Biochemist: The site on this Xcc1710-like domain-containing protein mixes greasy helical side chains with glutamates and arginines. How does a minibinder cover the grease while accommodating the charges?

The target: MVRCTAPPRGPPAAPPTYVDGANPMKMQQSLGPGQNLFTGYGAGHVLINAQRHDGNLIVSADEISAWAAPDFAGLAAAHFEALLAYRPEVVLFGSGATQRFVHPRLYAALTQAGIGVECMDTQAVCRTFNILLAEDRRVLAALLAI

The starting binder: MLTDEEFERLMREETMALFRYLARNPTREGFYRYYNYAKRRFWSQMTEEQREEFERRFMRWKRLWFAVQ

Backbone model:
């Protein structure tokens, strides 16, 4: 499990050797019937199944709700504790337009329950959520607006 | 050689490691940089069947990541 404040593991700086094997695909291949998938984003909003949603959000495979969270500076443990009720295996915290890390003590209740926590900017969460959902992972997105 | 369980654990870890990397390096070049790095680290431990699945999963992840507008 990787904490929000941990730097990513990464390759060395050496230039990559590309392997060509990509098939073209569209978002439809990652869509399950009735599941929430991010299709885009912009300032102050995300698109889920092509529908606009404003503000701070909690998004799972089958639910979209407002996240009763303030701005980044006002985040407290209670805002992360509220996510326990969704019983996710991993929480993706979207910090808004830029990547910002919360102190791990804020999500300690999640970590103690064995729930993974990943911190990214909200744009990266949108992309990561879709893939984890397509991998049949029980993922929850908790987003601050871009 | 990795067992089936070890392979699945590796793939779950590599999923998140890739996306943490792409969050900071969000280009197709960034994807291939990570993919080749992961390949160099793990290829010799995988059976032929696991290598095919490793490639299939990474290419699916690339497509899904770059499909969001």
């Amino acid at each position: 499990m990787v904490r929000c404040t941990a730097p990513p593991r990464g390759p060395p700086a050496a230039p990559p050797t590309y392997v060509d094997g990509a098939n073209p695909m569209k978002m439809q291949q990652s869509l399950g019937p009735g599941q929430n998938l991010f299709t885009g984003y912009g300032a102050g909003h995300v698109l889920i199944n092509a529908q606009r949603h404003d503000g701070n959000l909690i998004v799972s495979a089958d639910e979209i709700s407002a996240w009763a969270a303030p701005d980044f500076a006002g985040l407290a443990a209670a805002h992360f504790e509220a996510l326990l009720a969704y019983r996710p295996e991993v929480v993706l915290f979207g910090s808004g337009a830029t990547q910002r890390f919360v102190h791990p003590r804020l999500y300690a209740a999640l970590t103690q329950a064995g729930i993974g926590v990943e911190c990214m900017d909200t744009q990266a969460v949108c992309r990561t959520f879709n893939i984890l959902l397509a991998e049949d992972r029980r993922v929850l997105a908790a987003l601050l607006a871009i | 050689m990795l067992t089936d369980e070890e392979f699945e654990r590796l793939m779950r870890e590599e999923t998140m490691a890739l996306f943490r990397y792409l969050a900071r390096n969000p280009t197709r070049e960034g994807f291939y940089r990570y993919y080749n790095y992961a390949k160099r680290r793990f290829w010799s431990q995988m059976t032929e069947e696991q290598r095919e699945e490793f490639e299939r999963r990474f290419m699916r992840w690339k497509r899904l990541w770059f499909a969001v507008q």

Structural biologist: Initially, binder M16, F19, W61, L64 and W65 cover a patch around target T128, I131 and L132, while R12, R20 and R60 pair with target E89, E118 and E135. All structures and binding changes here are computed predictions, not observations. Mutations carry forward only when a mutant beats the running best.

Biochemist: With Y34M, A67G and Q69R, does the binder attach better?

Structural biologist: No, about as before in the model. At the binder's tail, residue 69 trades a backbone hydrogen bond with target Y41 for one with T39. Positions 34 and 67 have little contact either way.

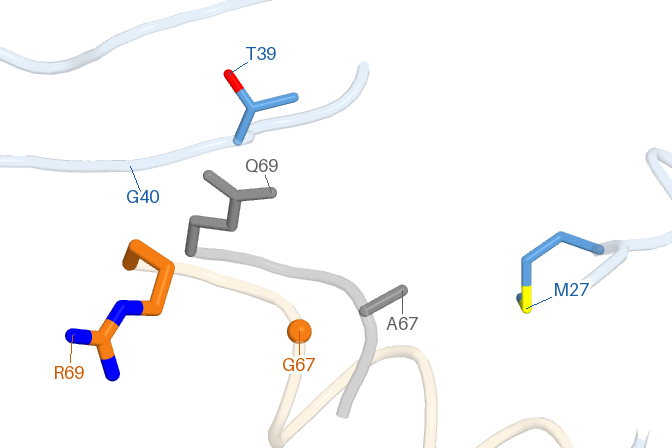
Q69R and A67G near target M27, T39 and G40, with old side chains gray, new ones orange and target residues blue. In every panel, a dashed line is a polar contact in that particular model; only those that persist from model to model count as bonds in the text.

Biochemist: True or false: R12K with R24A would outperform the running best.

Structural biologist: False, a tie is predicted. The first helix loses its salt bridge to target E89 and hydrogen bond to Q99, so both look dispensable.

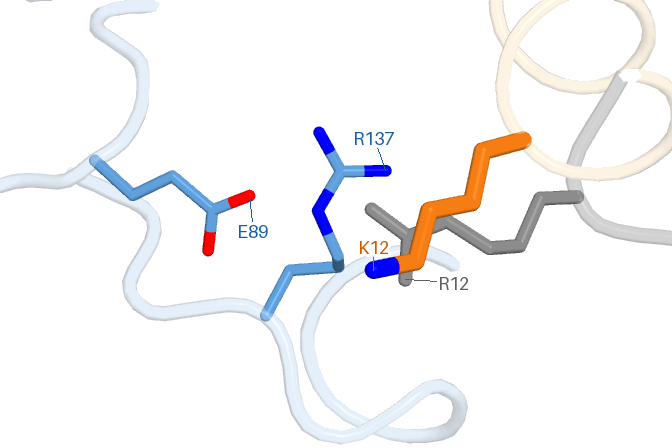
R12K beside target E89 and R137.

Biochemist: Is binding diminished with R24E, A67G and Q69R?

Structural biologist: Yes, sharply, by prediction. The latter two appeared in a tie, which casts suspicion on R24E. Yet the glutamate still hydrogen-bonds to target Q99, so the contacts leave the loss unexplained.

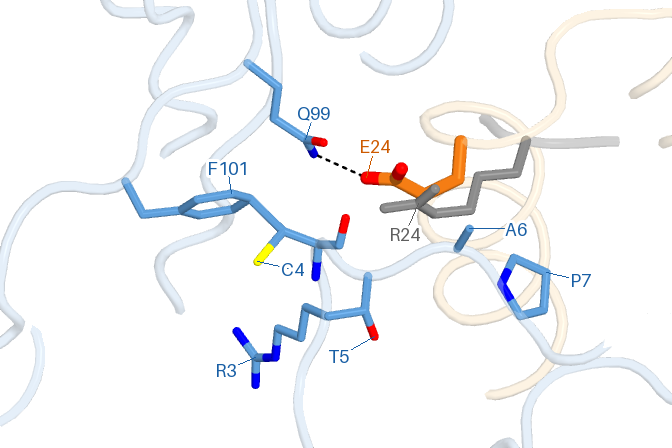
R24E near target Q99, F101 and P7.

Biochemist: Are N36L, L64M and W65D likely to strengthen binding?

Structural biologist: No, predicted binding is far weaker, and the binder cannot be placed reliably. In its third helix, W65 lay across target A124, R127, T128 and I131, with L64 also against I131. A small, charged aspartate plausibly cannot replace that broad ring.

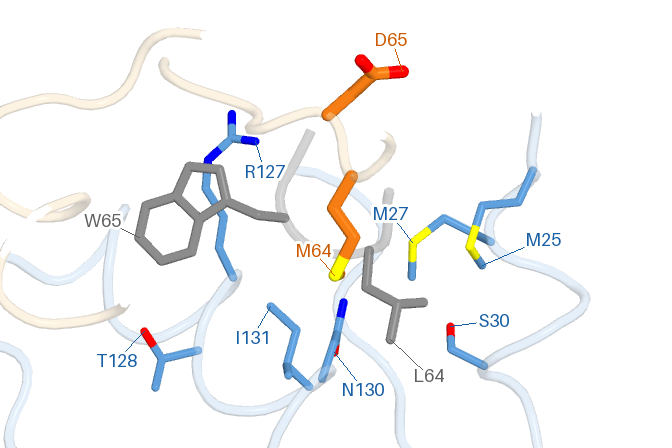
W65D and L64M overlaid on the earlier pose, near target R127, T128 and I131.

Biochemist: How would binding shift with F19Q, A23I and V68D?

Structural biologist: It is expected to weaken greatly, again without a trustworthy placement. Binder F19 covered target T128 and I131, while V68, in the tail, nestled against Y41 and R127. Burying an aspartate there could be costly, though the mutations cannot be separated.

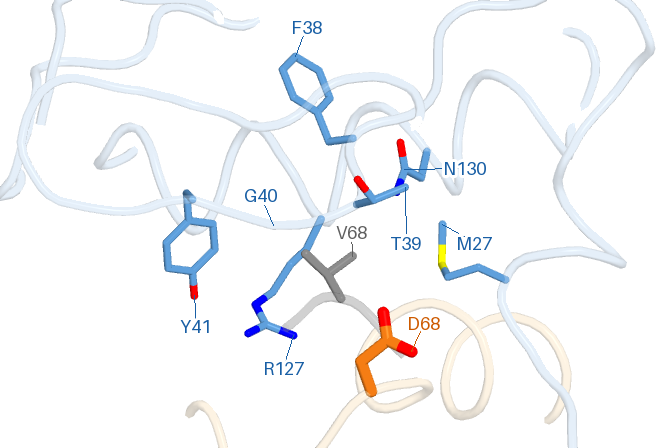
V68D overlaid on the earlier pose, near target Y41 and R127.

Biochemist: Does it attach better after E13D and R28Y?

Structural biologist: No, the prediction is much the same. Neither position engages the target consistently, before or after.

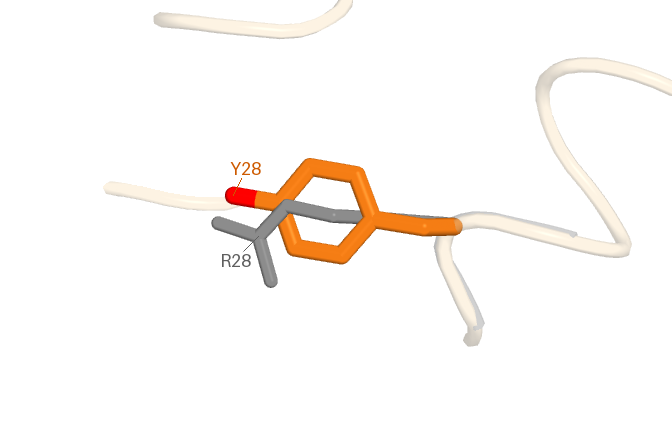
R28Y, with the old binder overlaid on the new pose and no target residue close enough to draw.

Biochemist: True or false: R20M with R33E would come out ahead.

Structural biologist: False, it is predicted to underperform. Methionine forfeits the first helix's salt bridge to target E118, a plausible cause, while the new glutamate only grazes target P11.

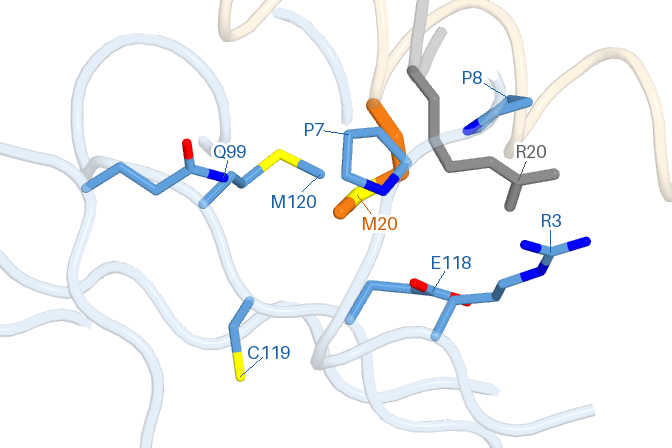
R20M near target E118, C119 and M120.

Biochemist: Do R33Y, Y35K and N36R diminish binding?

Structural biologist: No, computed binding holds about level. These second-helix positions had no lasting contacts. The new tyrosine rests against target P11 and P12, as aromatic rings often do with prolines, but brings no evident gain.

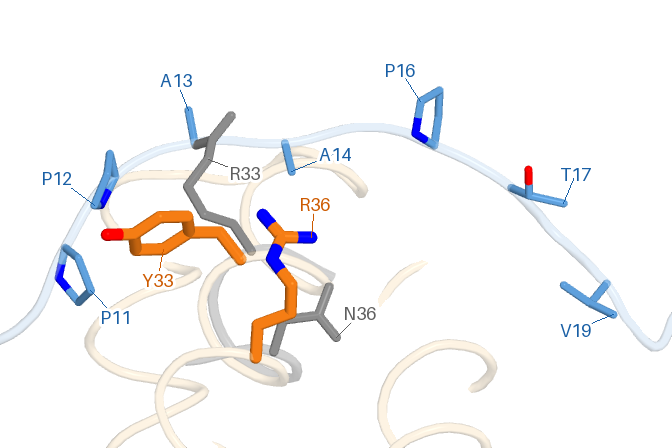
R33Y and N36R near target P11, P12 and A13.

Biochemist: Is strengthening likely with Y32E, K62G and R63E?

Structural biologist: No, the model expects weakening. The previously unengaged positions 32 and 63 reach target P16, T17, Y18 and A22, but binder W65 loses target T128. Glycine may also destabilize the third helix.

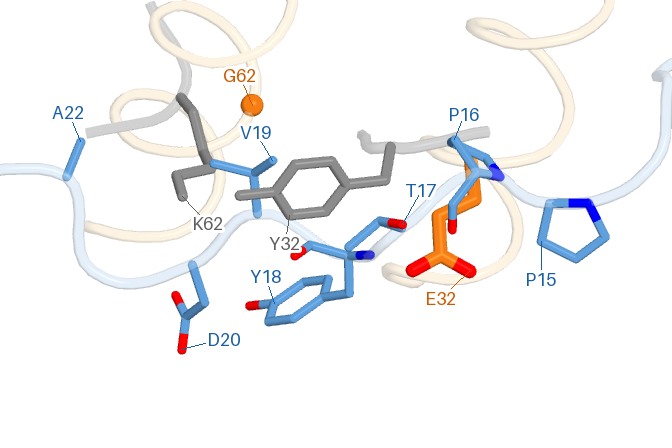
Y32E and K62G near target P16, T17 and Y18.

Biochemist: What shift follows E14R, R20D and L64S?

Structural biologist: A large predicted weakening. Aspartate faces target E118, turning a salt bridge into likely repulsion. Serine still meets target I131 but offers less nonpolar surface, and binder W65 again loses T128.

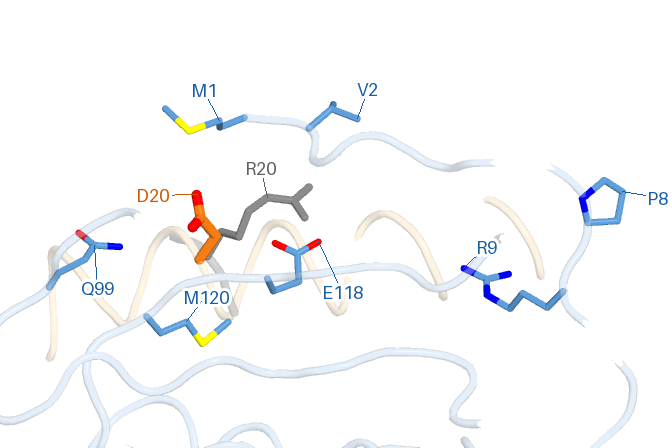
R20D near target E118, R9 and M120.

Biochemist: Do E29F and Y35M make it attach better?

Structural biologist: No, about as before, computationally. Both second-helix positions remain without a persistent partner on the target.

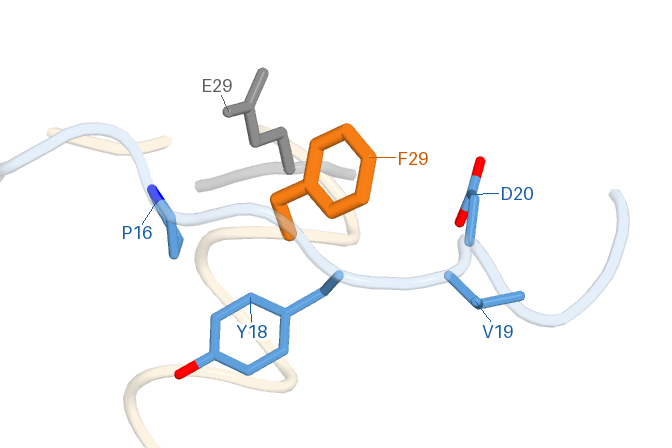
E29F near target P16, Y18 and V19.

Biochemist: True or false: R12Y with W65E would beat the running best.

Structural biologist: False, it is predicted to fall far behind. Tyrosine gives up the bridge to target E89, as lysine did harmlessly. Glutamate bridges to target R127 but abandons A124, T128 and I131, and binder V68 loses its backbone bond to R127. An ion pair seems poor compensation for the tryptophan.

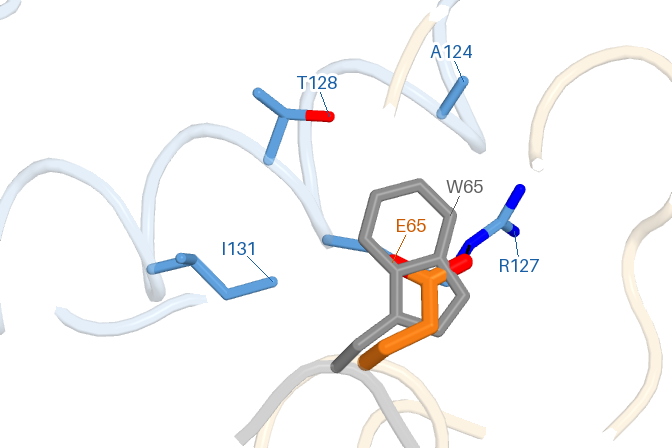
W65E beside target A124, R127, T128 and I131.

Biochemist: Is binding diminished by F19S, R24A and Q69R?

Structural biologist: No, it is greatly enhanced in the prediction, making this the running best. Serine keeps target T128 but releases I131, alanine lets go of P8 and Q99, and R69 bonds backbone to backbone with T39. The binder resettles, bringing its M16 onto T128 too. R24A and Q69R each appeared in ties, so the smaller residue 19 may allow a better fit, but no mutant isolates it.

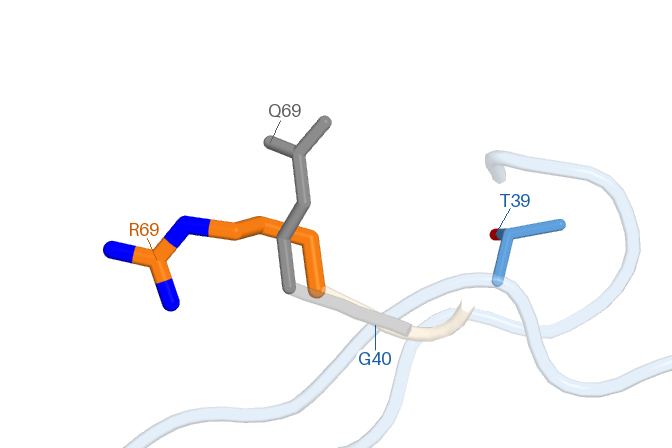
Q69R near target T39 and G40, with the old binder overlaid on the new pose.

Biochemist: On that background, are R57I, R60I and W65S likely to strengthen binding?

Structural biologist: No, much weaker binding is predicted, in a different orientation. The isoleucines land on target I131 and E118, while serine merely brushes R137. Losing the tryptophan's grip around target R127 may unseat the third helix.

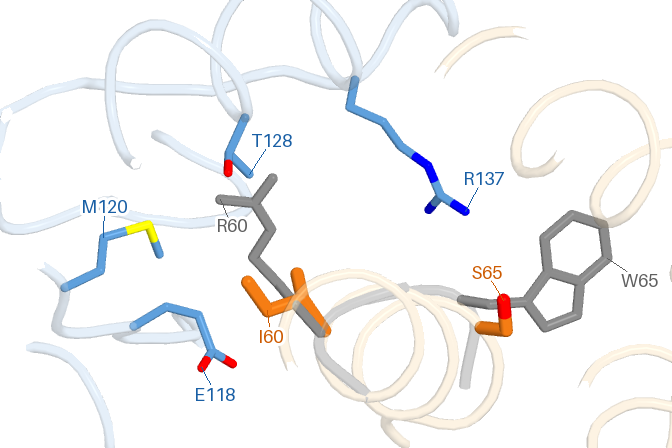
R60I and W65S near target E118 and R137, with the old binder overlaid on the new pose.

Biochemist: How would binding respond to R20F and V68D?

Structural biologist: It is expected to drop steeply, and the model finds no dependable arrangement. Phenylalanine cannot bridge to target E118, and aspartate puts charge where valine fitted against G40, Y41 and R127.

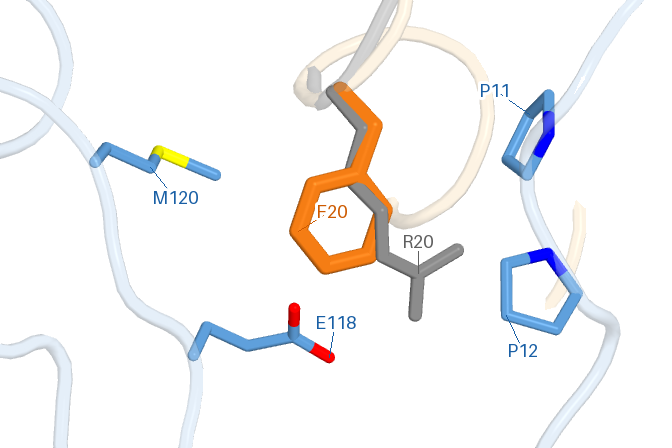
R20F overlaid on the earlier pose, near target E118 and M120.

Biochemist: Does it attach better with R40I and V68E?

Structural biologist: No, far less well in the model. Binder position 40 stays out of contact, but glutamate loses all of valine's contacts, and neighboring R69 loses its bond to target T39. Gains elsewhere apparently cannot offset a detached tail.

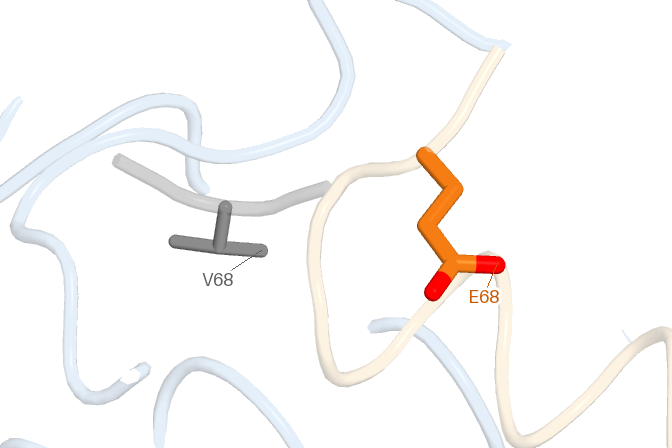
V68E, with the old binder overlaid on the new pose and no target residue close enough to draw.

Biochemist: True or false: T15L with W61F would outperform the running best.

Structural biologist: True, by prediction, and both carry forward. Leucine drops threonine's hydrogen bond to target E135 but still leans on that residue, and phenylalanine keeps tryptophan's contact with I131. Binder R57 and R60 now form salt bridges to E135, and R60 hydrogen-bonds to the backbone of target A134. Perhaps the pair makes room for those arginines.

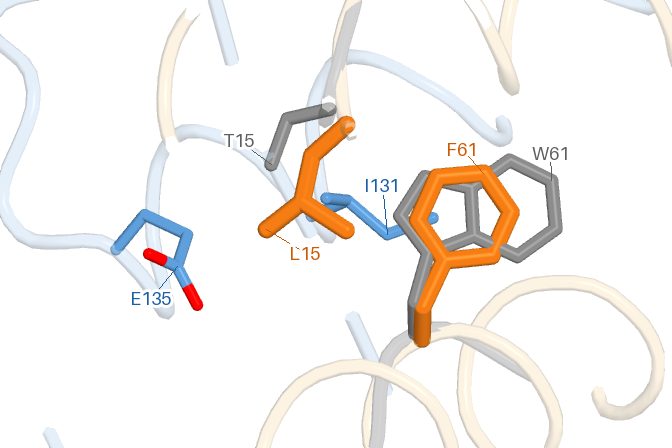
T15L and W61F beside target I131 and E135, with the old binder overlaid on the new pose.

Biochemist: Which design is best overall?

Structural biologist: That one, carrying T15L, F19S, R24A, W61F and Q69R. It has a confidently modelled interface and far better predicted binding than the start.

Its sequence: MLTDEEFERLMREELMALSRYLAANPTREGFYRYYNYAKRRFWSQMTEEQREEFERRFMRFKRLWFAVR

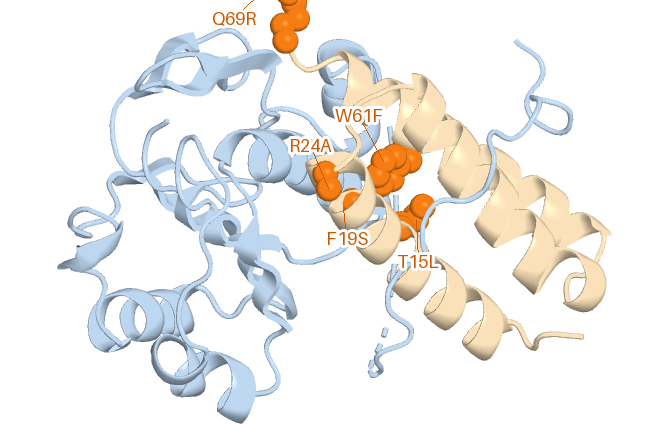
The final complex, with target pale blue, binder pale orange and side chains that differ from the start as orange spheres.

Biochemist: So what does this target want?

Structural biologist: The predictions favor a nonpolar center: binder W65 against target A124 and R127, V68 against G40 and Y41, F61 and L64 on I131, and M16 on T128 and L132, with small S19 alongside. Around it, they favor binder R20 pairing with target E118, R57 and R60 with E135, L15 resting on E135, and the tail's backbone bonding to T39. Much of the second helix tolerates change. Avoid acidic or small polar residues at binder position 65, acids at 68 and probably 24, and losing the positive charge at 20. Because mutations always came in groups, these individual preferences remain inferences.